The binder covered a mostly helical face of a methyl-accepting chemotaxis protein from Acidobacteriota, where two stretches of the target chain offered leucines, threonines and tyrosines bordered by charged side chains. The binder itself was a 65-residue minibinder made of two helices joined by a loop. All structures and binding effects described here came from computation, not experiment.

Target sequence: MLLTFSASAQTRTRRTSAPQKRRTTSKQSSRLDATRFNAQRLEIAGLSKDLTRFLYLYGRLSKDLELTGAQAESADAANKTKSGLVDSVHAMRDRLDQLESHFRFAQGLEHQYQMLQGVSGRADEAAQSVSSNQYDRAGRILLDIATQLTDVLLEMQ

Starting binder: ERERERERRIRRALVVVLLGLRAILKAWFANRDRDRDGRVEDVFERAFERFMRMFDRLLEELARQ

The two are predicted to dock like this:
Amino acid sequence: MLLTFSASAQTRTRRTSAPQKRRTTSKQSSRLDATRFNAQRLEIAGLSKDLTRFLYLYGRLSKDLELTGAQAESADAANKTKSGLVDSVHAMRDRLDQLESHFRFAQGLEHQYQMLQGVSGRADEAAQSVSSNQYDRAGRILLDIATQLTDVLLEMQ
Amino acid sequence: ERERERERRIRRALVVVLLGLRAILKAWFANRDRDRDGRVEDVFERAFERFMRMFDRLLEELARQ
């Protein structure tokens, strides 16, 4: 003789976590709210400034490295300069990666995130080019990154 | 209303200054190998620093919002 119980009272918590307000219509405008994204504007503008300052320094130091690349007498100083440039590009890559993440998770910046995607990877390519003594290639990549950041900022007006 | 117009002007000016800095950098990279007595470097350095100061002021204005 088998007895089965099915008289369990279950308290059901039937709440989908949707307490947040939904957008009523999907209206996309190329013009962003004037103040809503000021933190993201400041972040990308500040990074653009720092990259621009770095590019000026890079132009001076990479020229010196090209001119002395065949000379053995200054090899230690040249290697230190080159390592410093690579480290600076890696630091810039890390900041670009954070920027990509901040734009990825910002509601309302989906288009700007699409424009920004891959900039940290491009900075890695620039660092690799510096390490391989391809200073003109690295400079072009870094200028392209600066252009990309400016274009994103233009789309945040 | 008046404040919103100023903010738009600040944002536009910021982009214009960045475009100017890009042009300065491009021209400098194109001409840095022809510099024999530092005159080219001096001209670009003065122009670059002037635009960077404008950029700093615009960032300060933007940060106050």
């Amino acid at each position: 003789m088998l007895l089965t119980f099915s008289a369990s009272a279950q308290t059901r918590t039937r709440r989908t976590s949707a307490p947040q307000k939904r957008r009523t219509t999907s209206k996309q405008s190329s013009r962003l709210d004037a103040t809503r994204f000021n933190a993201q504007r400041l972040e990308i503008a500040g990074l653009s400034k720092d990259l621009t300052r770095f590019l000026y320094l890079y132009g001076r130091l990479s020229k010196d490295l090209e001119l002395t690349g065949a000379q053995a007498e200054s090899a230690d100083a040249a290697n230190k300069t080159k390592s410093g440039l690579v480290d600076s590009v890696h630091a810039m890559r890390d900041r670009l990666d954070q920027l990509e993440s901040h734009f990825r998770f910002a509601q309302g910046l989906e288009h700007q995130y699409q424009m920004l995607q891959g900039v940290s990877g491009r900075a890695d390519e620039a660092a690799q080019s510096v390490s391989s003594n391809q200073y003109d290639r690295a400079g072009r990549i870094l200028l392209d990154i600066a252009t990309q950041l400016t274009d994103v900022l233009l789309e945040m007006q | 209303e008046r404040e919103r117009e100023r903010e738009r002007r600040i944002r536009r000016a910021l982009v214009v200054v960045l475009l100017g800095l890009r042009a300065i950098l491009k021209a400098w990279f194109a001409n840095r190998d022809r510099d024999r007595d530092g005159r080219v470097e001096d001209v670009f350095e003065r122009a670059f620093e002037r635009f960077m100061r404008m950029f700093d002021r615009l960032l300060e204005e933007l940060a106050r919002q």

The binder's first helix lay across both stretches, reaching target residues such as Leu55, Tyr56, Leu143 and Leu153. Its second helix ran along the target from Arg41 to Arg60. Each variant was made from, and compared with, the best design so far, called the reference.

## Variant 1: M52I

M52I, in the second helix, was predicted to weaken binding. The binder's Met52 had rested against the target's Lys49 and Arg53, whereas isoleucine only grazed them and Thr52. The hydrocarbon stems of lysine and arginine make a useful packing surface, and the shorter, β-branched side chain probably could not reach it as well.

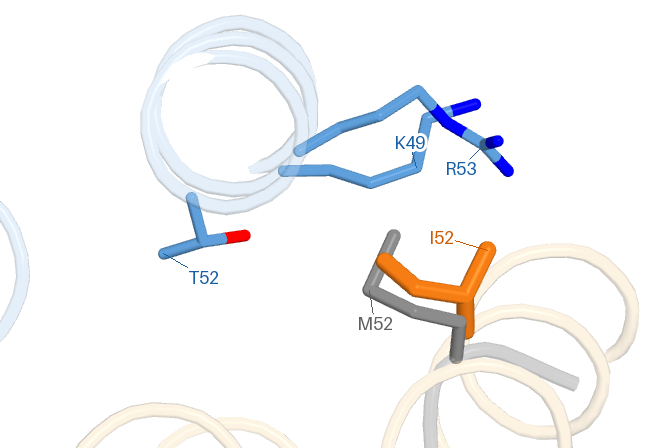
M52I beside the target's Lys49, Thr52 and Arg53, with the old side chain in gray, the new one in orange and target residues in blue. Only one of the repeated predictions is pictured each time, with dashes for its possible hydrogen bonds; the text goes by what most predictions agree on, which may be fewer bonds.

## Variant 2: V15Y, F29M, F44M

With V15Y, F29M and F44M together, computed binding went down. In the first helix, Val15 had touched the target's Leu153, Leu154 and Gln157, but tyrosine kept only Leu154. Methionine at binder position 29 met Gly139, giving up the phenylalanine's contacts with Leu55, Tyr58, Gly59 and Leu143. Position 44 just brushed the target's Tyr56 either way. Reduced packing was the likely cause, though no one mutation could be blamed.

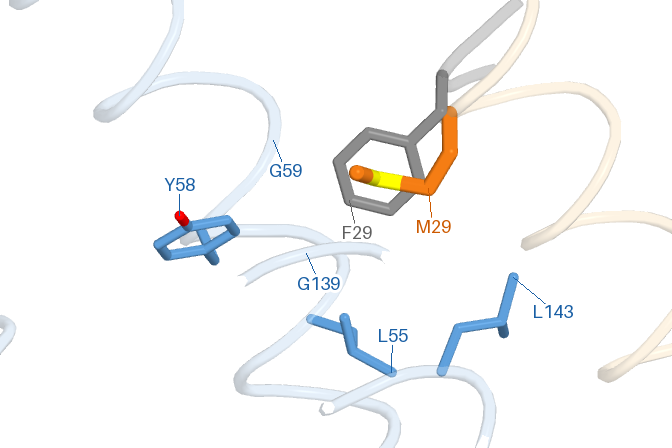
F29M with the target's Leu55, Tyr58, Gly59, Gly139 and Leu143.

## Variant 3: F51H

F51H was predicted to be harmless but brought no gain. Neither side chain at this second-helix position made lasting contact with the target, which probably explained why a more polar ring was tolerated.

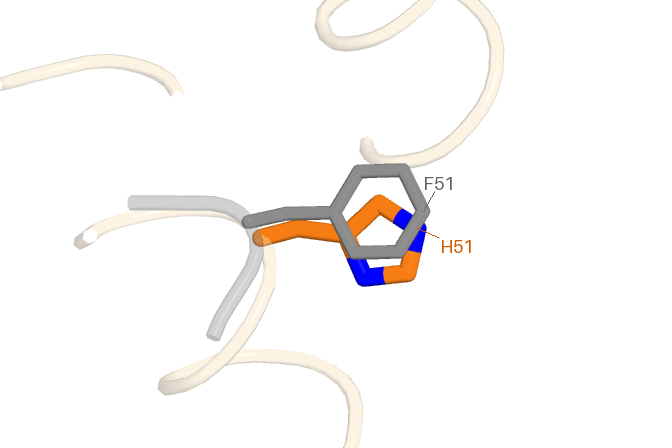
F51H, with no target residue near enough to be drawn.

## Variant 4: L21M, R32K, F48Y

The combination of L21M, R32K and F48Y was predicted to destabilize the complex. Arg32, late in the binder's first helix, had formed hydrogen bonds with the target's Gly59, Ser62 and Lys63 and a salt bridge with Asp136. Lysine kept the charge but lacked the branched guanidinium group, and hardly reached Asp136. Meanwhile, binder Met21 lost the leucine's contact with Thr52, and Tyr48 kept Thr52 but not Arg53 or Tyr56. All three conservative changes cost contacts, and any could have contributed.

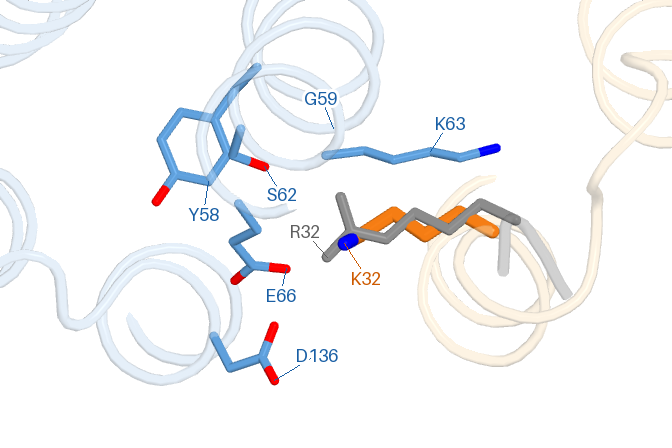
R32K with the target's Tyr58, Gly59, Ser62, Lys63, Glu66 and Asp136.

## Variant 5: R9I, R11E, W28F

Together, R9I, R11E and W28F were predicted to be harmful. Binder position 9 stayed clear of the target. R11E replaced a like-charge encounter with the target's Arg41 by a salt bridge, which looked favorable. At position 28, however, the smaller phenylalanine ring kept the target's Tyr56 and Gly59 but lost Arg60, and binder Leu59 slipped off Lys49. These packing losses may have outweighed the new charge pair.

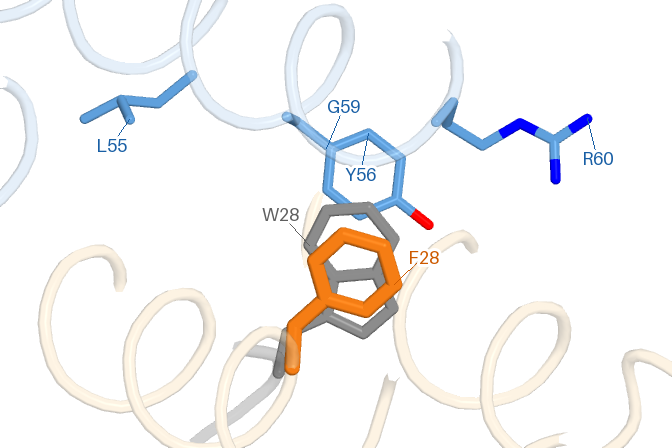
W28F with the target's Leu55, Tyr56, Gly59 and Arg60.

## Variant 6: L59I

L59I, late in the second helix, was predicted to strengthen binding greatly, and became the reference. Isoleucine lay against the target's Ala45 and Lys49, just as leucine had. The differences appeared in the binder's first helix: Arg11 left the like-charged Arg41 and joined Leu14 against the target's Gln157, while Leu18 took over from Val15 on Leu154. Branching nearer the backbone may have seated the helices differently, but the local contacts alone did not explain so large a gain.

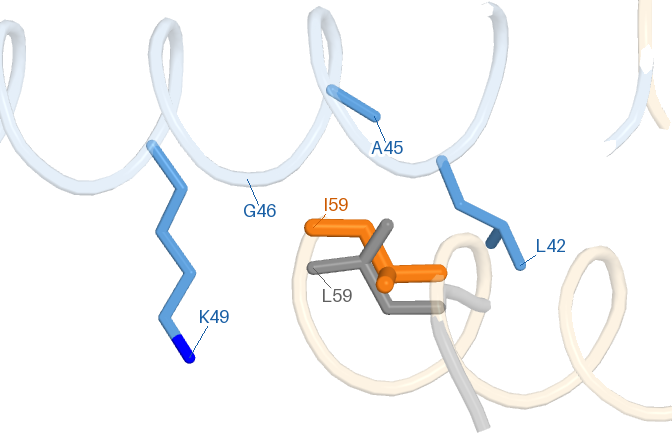
L59I with the target's Leu42, Ala45, Gly46 and Lys49.

## Variant 7: E3I, R4E, D35P

Computed binding went up with E3I, R4E and D35P, and all three were carried forward alongside L59I. Binder positions 3 and 4 had no persistent target contact, and loop position 35 only skimmed Lys63 before and after. Elsewhere, the binder gained salt bridges from Glu7 to the target's Arg41 and from Arg32 to Glu66, and Asp33 no longer sat near the like-charged Glu66. The effect was presumably indirect, perhaps through proline stiffening the loop, but the mutations were not tested separately.

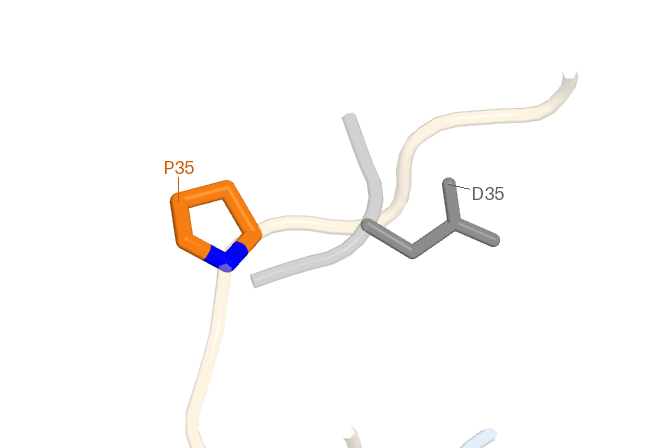
D35P, with the old binder laid onto the new pose and no target residue near enough to be drawn.

## Variant 8: L62M

L62M left computed binding essentially unchanged, and was not kept. Near the binder's C-terminus, Leu62 had by then only glancing contacts, whereas the flexible methionine settled against the target's Arg41 and Leu42. The salt bridge from binder Glu7 to Arg41 disappeared, possibly offsetting the added packing.

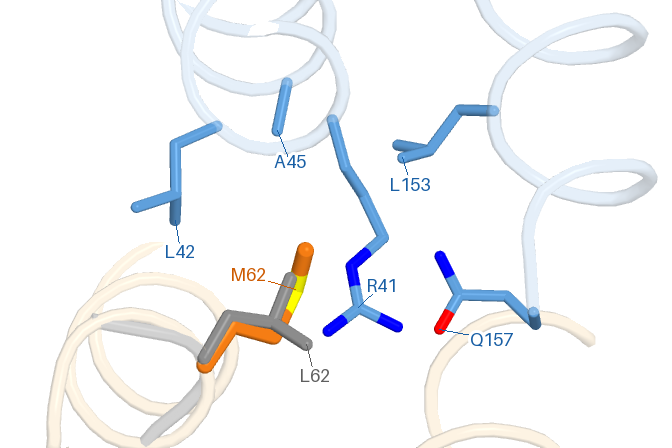
L62M with the target's Arg41, Leu42, Ala45, Leu153 and Gln157.

## Variant 9: K26R, W28D, F48A

K26R, W28D and F48A were predicted to destabilize the complex severely. Binder Trp28 had covered the target's Tyr56 and Arg60 and hydrogen-bonded to the Tyr56 backbone, while Phe48 had lain over Thr52, Arg53 and Tyr56. Aspartate scarcely touched Tyr56, and alanine made no lasting contact. Position 26 was marginal with either side chain. Stripping both rings from around the target's Tyr56 was the most plausible cause, although their shares were unknown.

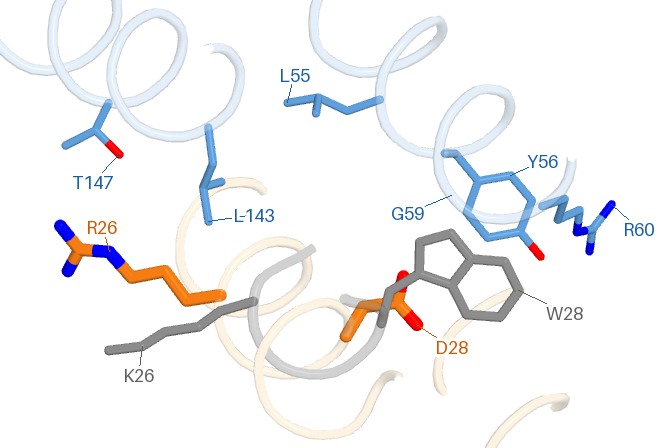
W28D and K26R with the target's Leu55, Tyr56, Gly59, Arg60, Leu143 and Thr147.

## Variant 10: R22L

R22L was predicted to be roughly neutral, so the reference stood. In the middle of the first helix, Arg22 had leaned on the target's Thr147, hydrogen-bonded to Thr150 and paired with Asp151. Leucine gave up the polar interactions but nestled against Ala146, Thr147 and Thr150. Threonine offers a methyl group as well as a hydroxyl, which may be why this patch accepted either chemistry.

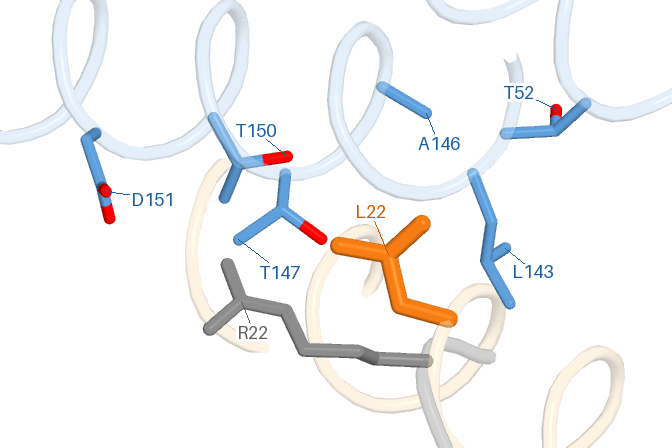
R22L with the target's Thr52, Leu143, Ala146, Thr147, Thr150 and Asp151.

## Variant 11: M52Y

Computed binding hardly moved with M52Y, and methionine was retained. Tyrosine lost the contact with the target's Thr52 but still lay along Lys49 and Arg53, adding a hydrogen bond to Lys49. Set beside M52I, this suggested that binder position 52 needed enough reach to meet those stems, which either a chain or a ring could supply.

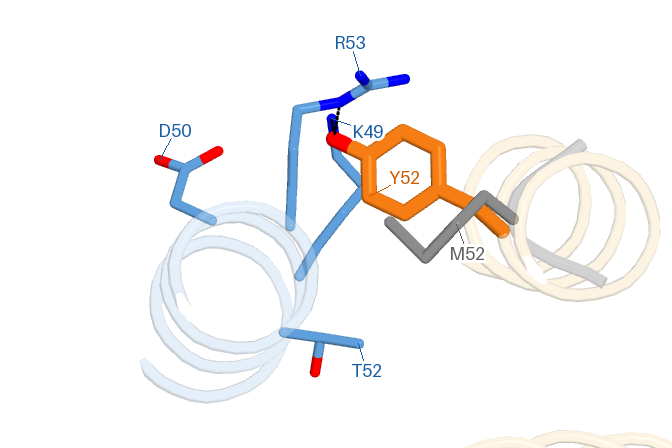
M52Y with the target's Lys49, Asp50, Thr52 and Arg53.

## Variant 12: E7D, F29H, I59M

A large drop in computed binding followed E7D, F29H and I59M. The shorter aspartate at binder position 7 lost the salt bridge to the target's Arg41. His29 left Leu55, Tyr58 and Gly59, touching Gly139 and Leu143 and hydrogen-bonding to Asp136. Met59 kept Ala45 but traded Lys49 for Leu42. The contacts of binder Leu14 with Gln157 and Leu18 with Leu154, which had arrived with L59I, also vanished. That made I59M a suspect, though it was never tested alone.

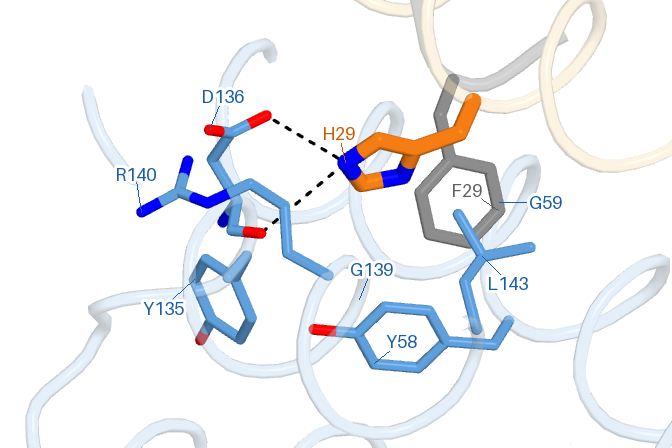
F29H with the target's Tyr58, Gly59, Tyr135, Asp136, Gly139, Arg140 and Leu143.

## Variant 13: F29Q

F29Q was predicted to have little effect on binding, and was not adopted. Glutamine kept only the target's Gly139, losing Leu55, Tyr58 and Gly59. New contacts from binder Arg22, Lys26 and Asn31 may have compensated. The ring thus appeared dispensable, a warning against blaming position 29 alone for the earlier combined losses.

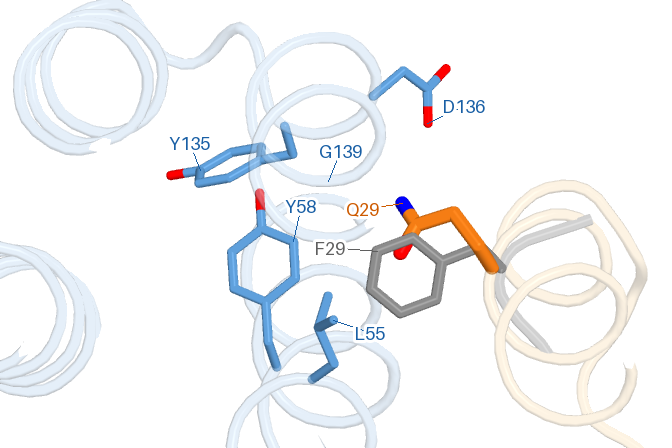
F29Q, with the old binder laid onto the new pose, beside the target's Leu55, Tyr58, Tyr135, Asp136 and Gly139.

## Variant 14: L25I, F29N, R32V

L25I, F29N and R32V were predicted to weaken binding sharply. Binder Leu25 had bridged the target's two stretches, touching Thr52, Leu55, Tyr56 and Leu143, but isoleucine kept only Leu143. Asn29 merely grazed Arg140, and Val32 could not reproduce the arginine's hydrogen bonds or its salt bridges to Glu66 and Asp136. Shortening or reshaping side chains on three successive turns probably loosened this part of the helix.

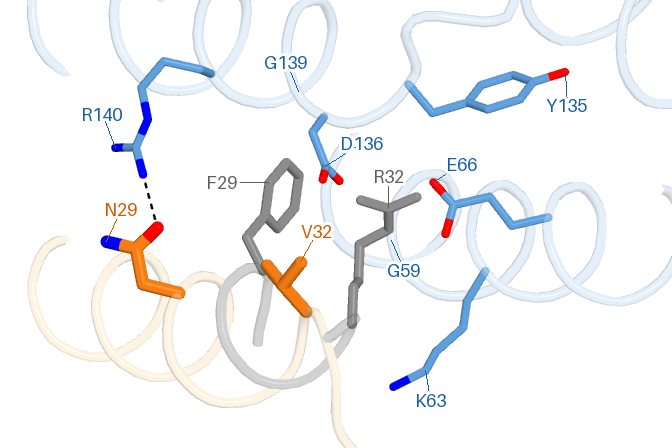
R32V and F29N with the target's Gly59, Lys63, Glu66, Tyr135, Asp136, Gly139 and Arg140.

## Variant 15: R32H

R32H was predicted to be harmless, without improving on the reference. Histidine gave up the salt bridges to the target's Glu66 and Asp136, but rested against Lys63 and Glu66 and hydrogen-bonded to the Lys63 backbone. The arginine's network was therefore apparently replaceable by another polar side chain that stayed engaged.

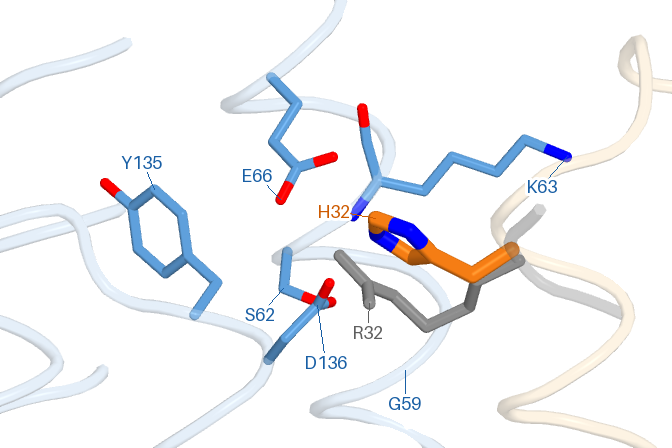
R32H with the target's Gly59, Ser62, Lys63, Glu66, Tyr135 and Asp136.

## Variant 16: E45Y

With E45Y, computed binding stayed about level, and the mutation was not kept. In the second helix, Glu45 had made a backbone hydrogen bond with the target's Tyr56, and tyrosine exchanged it for packing against the same residue. With binder Trp28 and Phe48 already there, another ring may have had little to add.

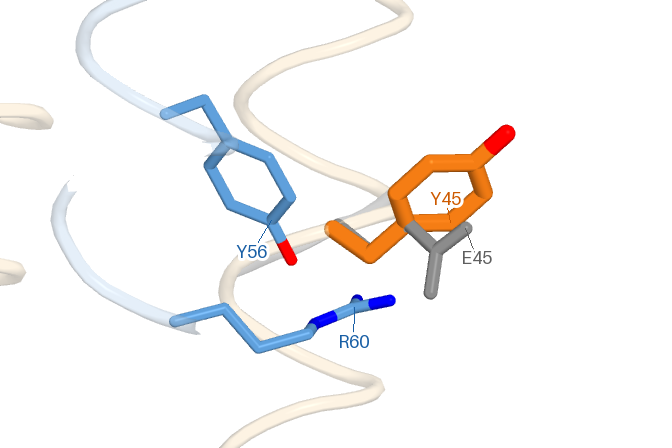
E45Y with the target's Tyr56 and Arg60.

## The resulting design

The best design was variant 7, carrying E3I, R4E, D35P and L59I. It was predicted to bind far more strongly than the starting binder, and its interface was modelled with confidence.

Final binder: ERIEERERRIRRALVVVLLGLRAILKAWFANRDRPRDGRVEDVFERAFERFMRMFDRLIEELARQ

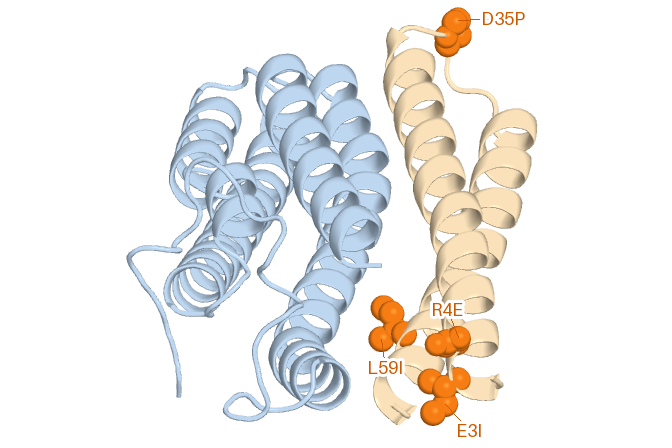
The whole final complex, with the target in pale blue, the binder in pale orange and side chains that differ from the start as orange spheres.

The predictions favored a hydrophobic core over the target's Thr52, Leu55 and Tyr56, supplied by binder Leu25, Trp28 and Phe48. Every variant that altered these did worse, though always with other mutations present. The clearest single preference was for isoleucine over leucine at binder position 59, against the target's Ala45 and Lys49, accompanied by closer packing of Leu14 and Leu18 near the target's C-terminus. Binder position 52 favored methionine or tyrosine, long enough to lie along Lys49 and Arg53.

Around this core, the favored design set acidic binder residues against the target's basic ones: Glu41 with Arg60, Glu49 with Arg53, and Asp56 with Lys49. It also carried Ile3, Glu4 and Pro35, which helped only as a tested set. There was latitude at binder positions 22 (arginine or leucine), 29 (phenylalanine or glutamine) and 32 (arginine or histidine), as well as at 45, 51 and 62. The predictions argued against isoleucine at 52, against shrinking the rings around the target's Tyr56, and against giving up several central contacts at once.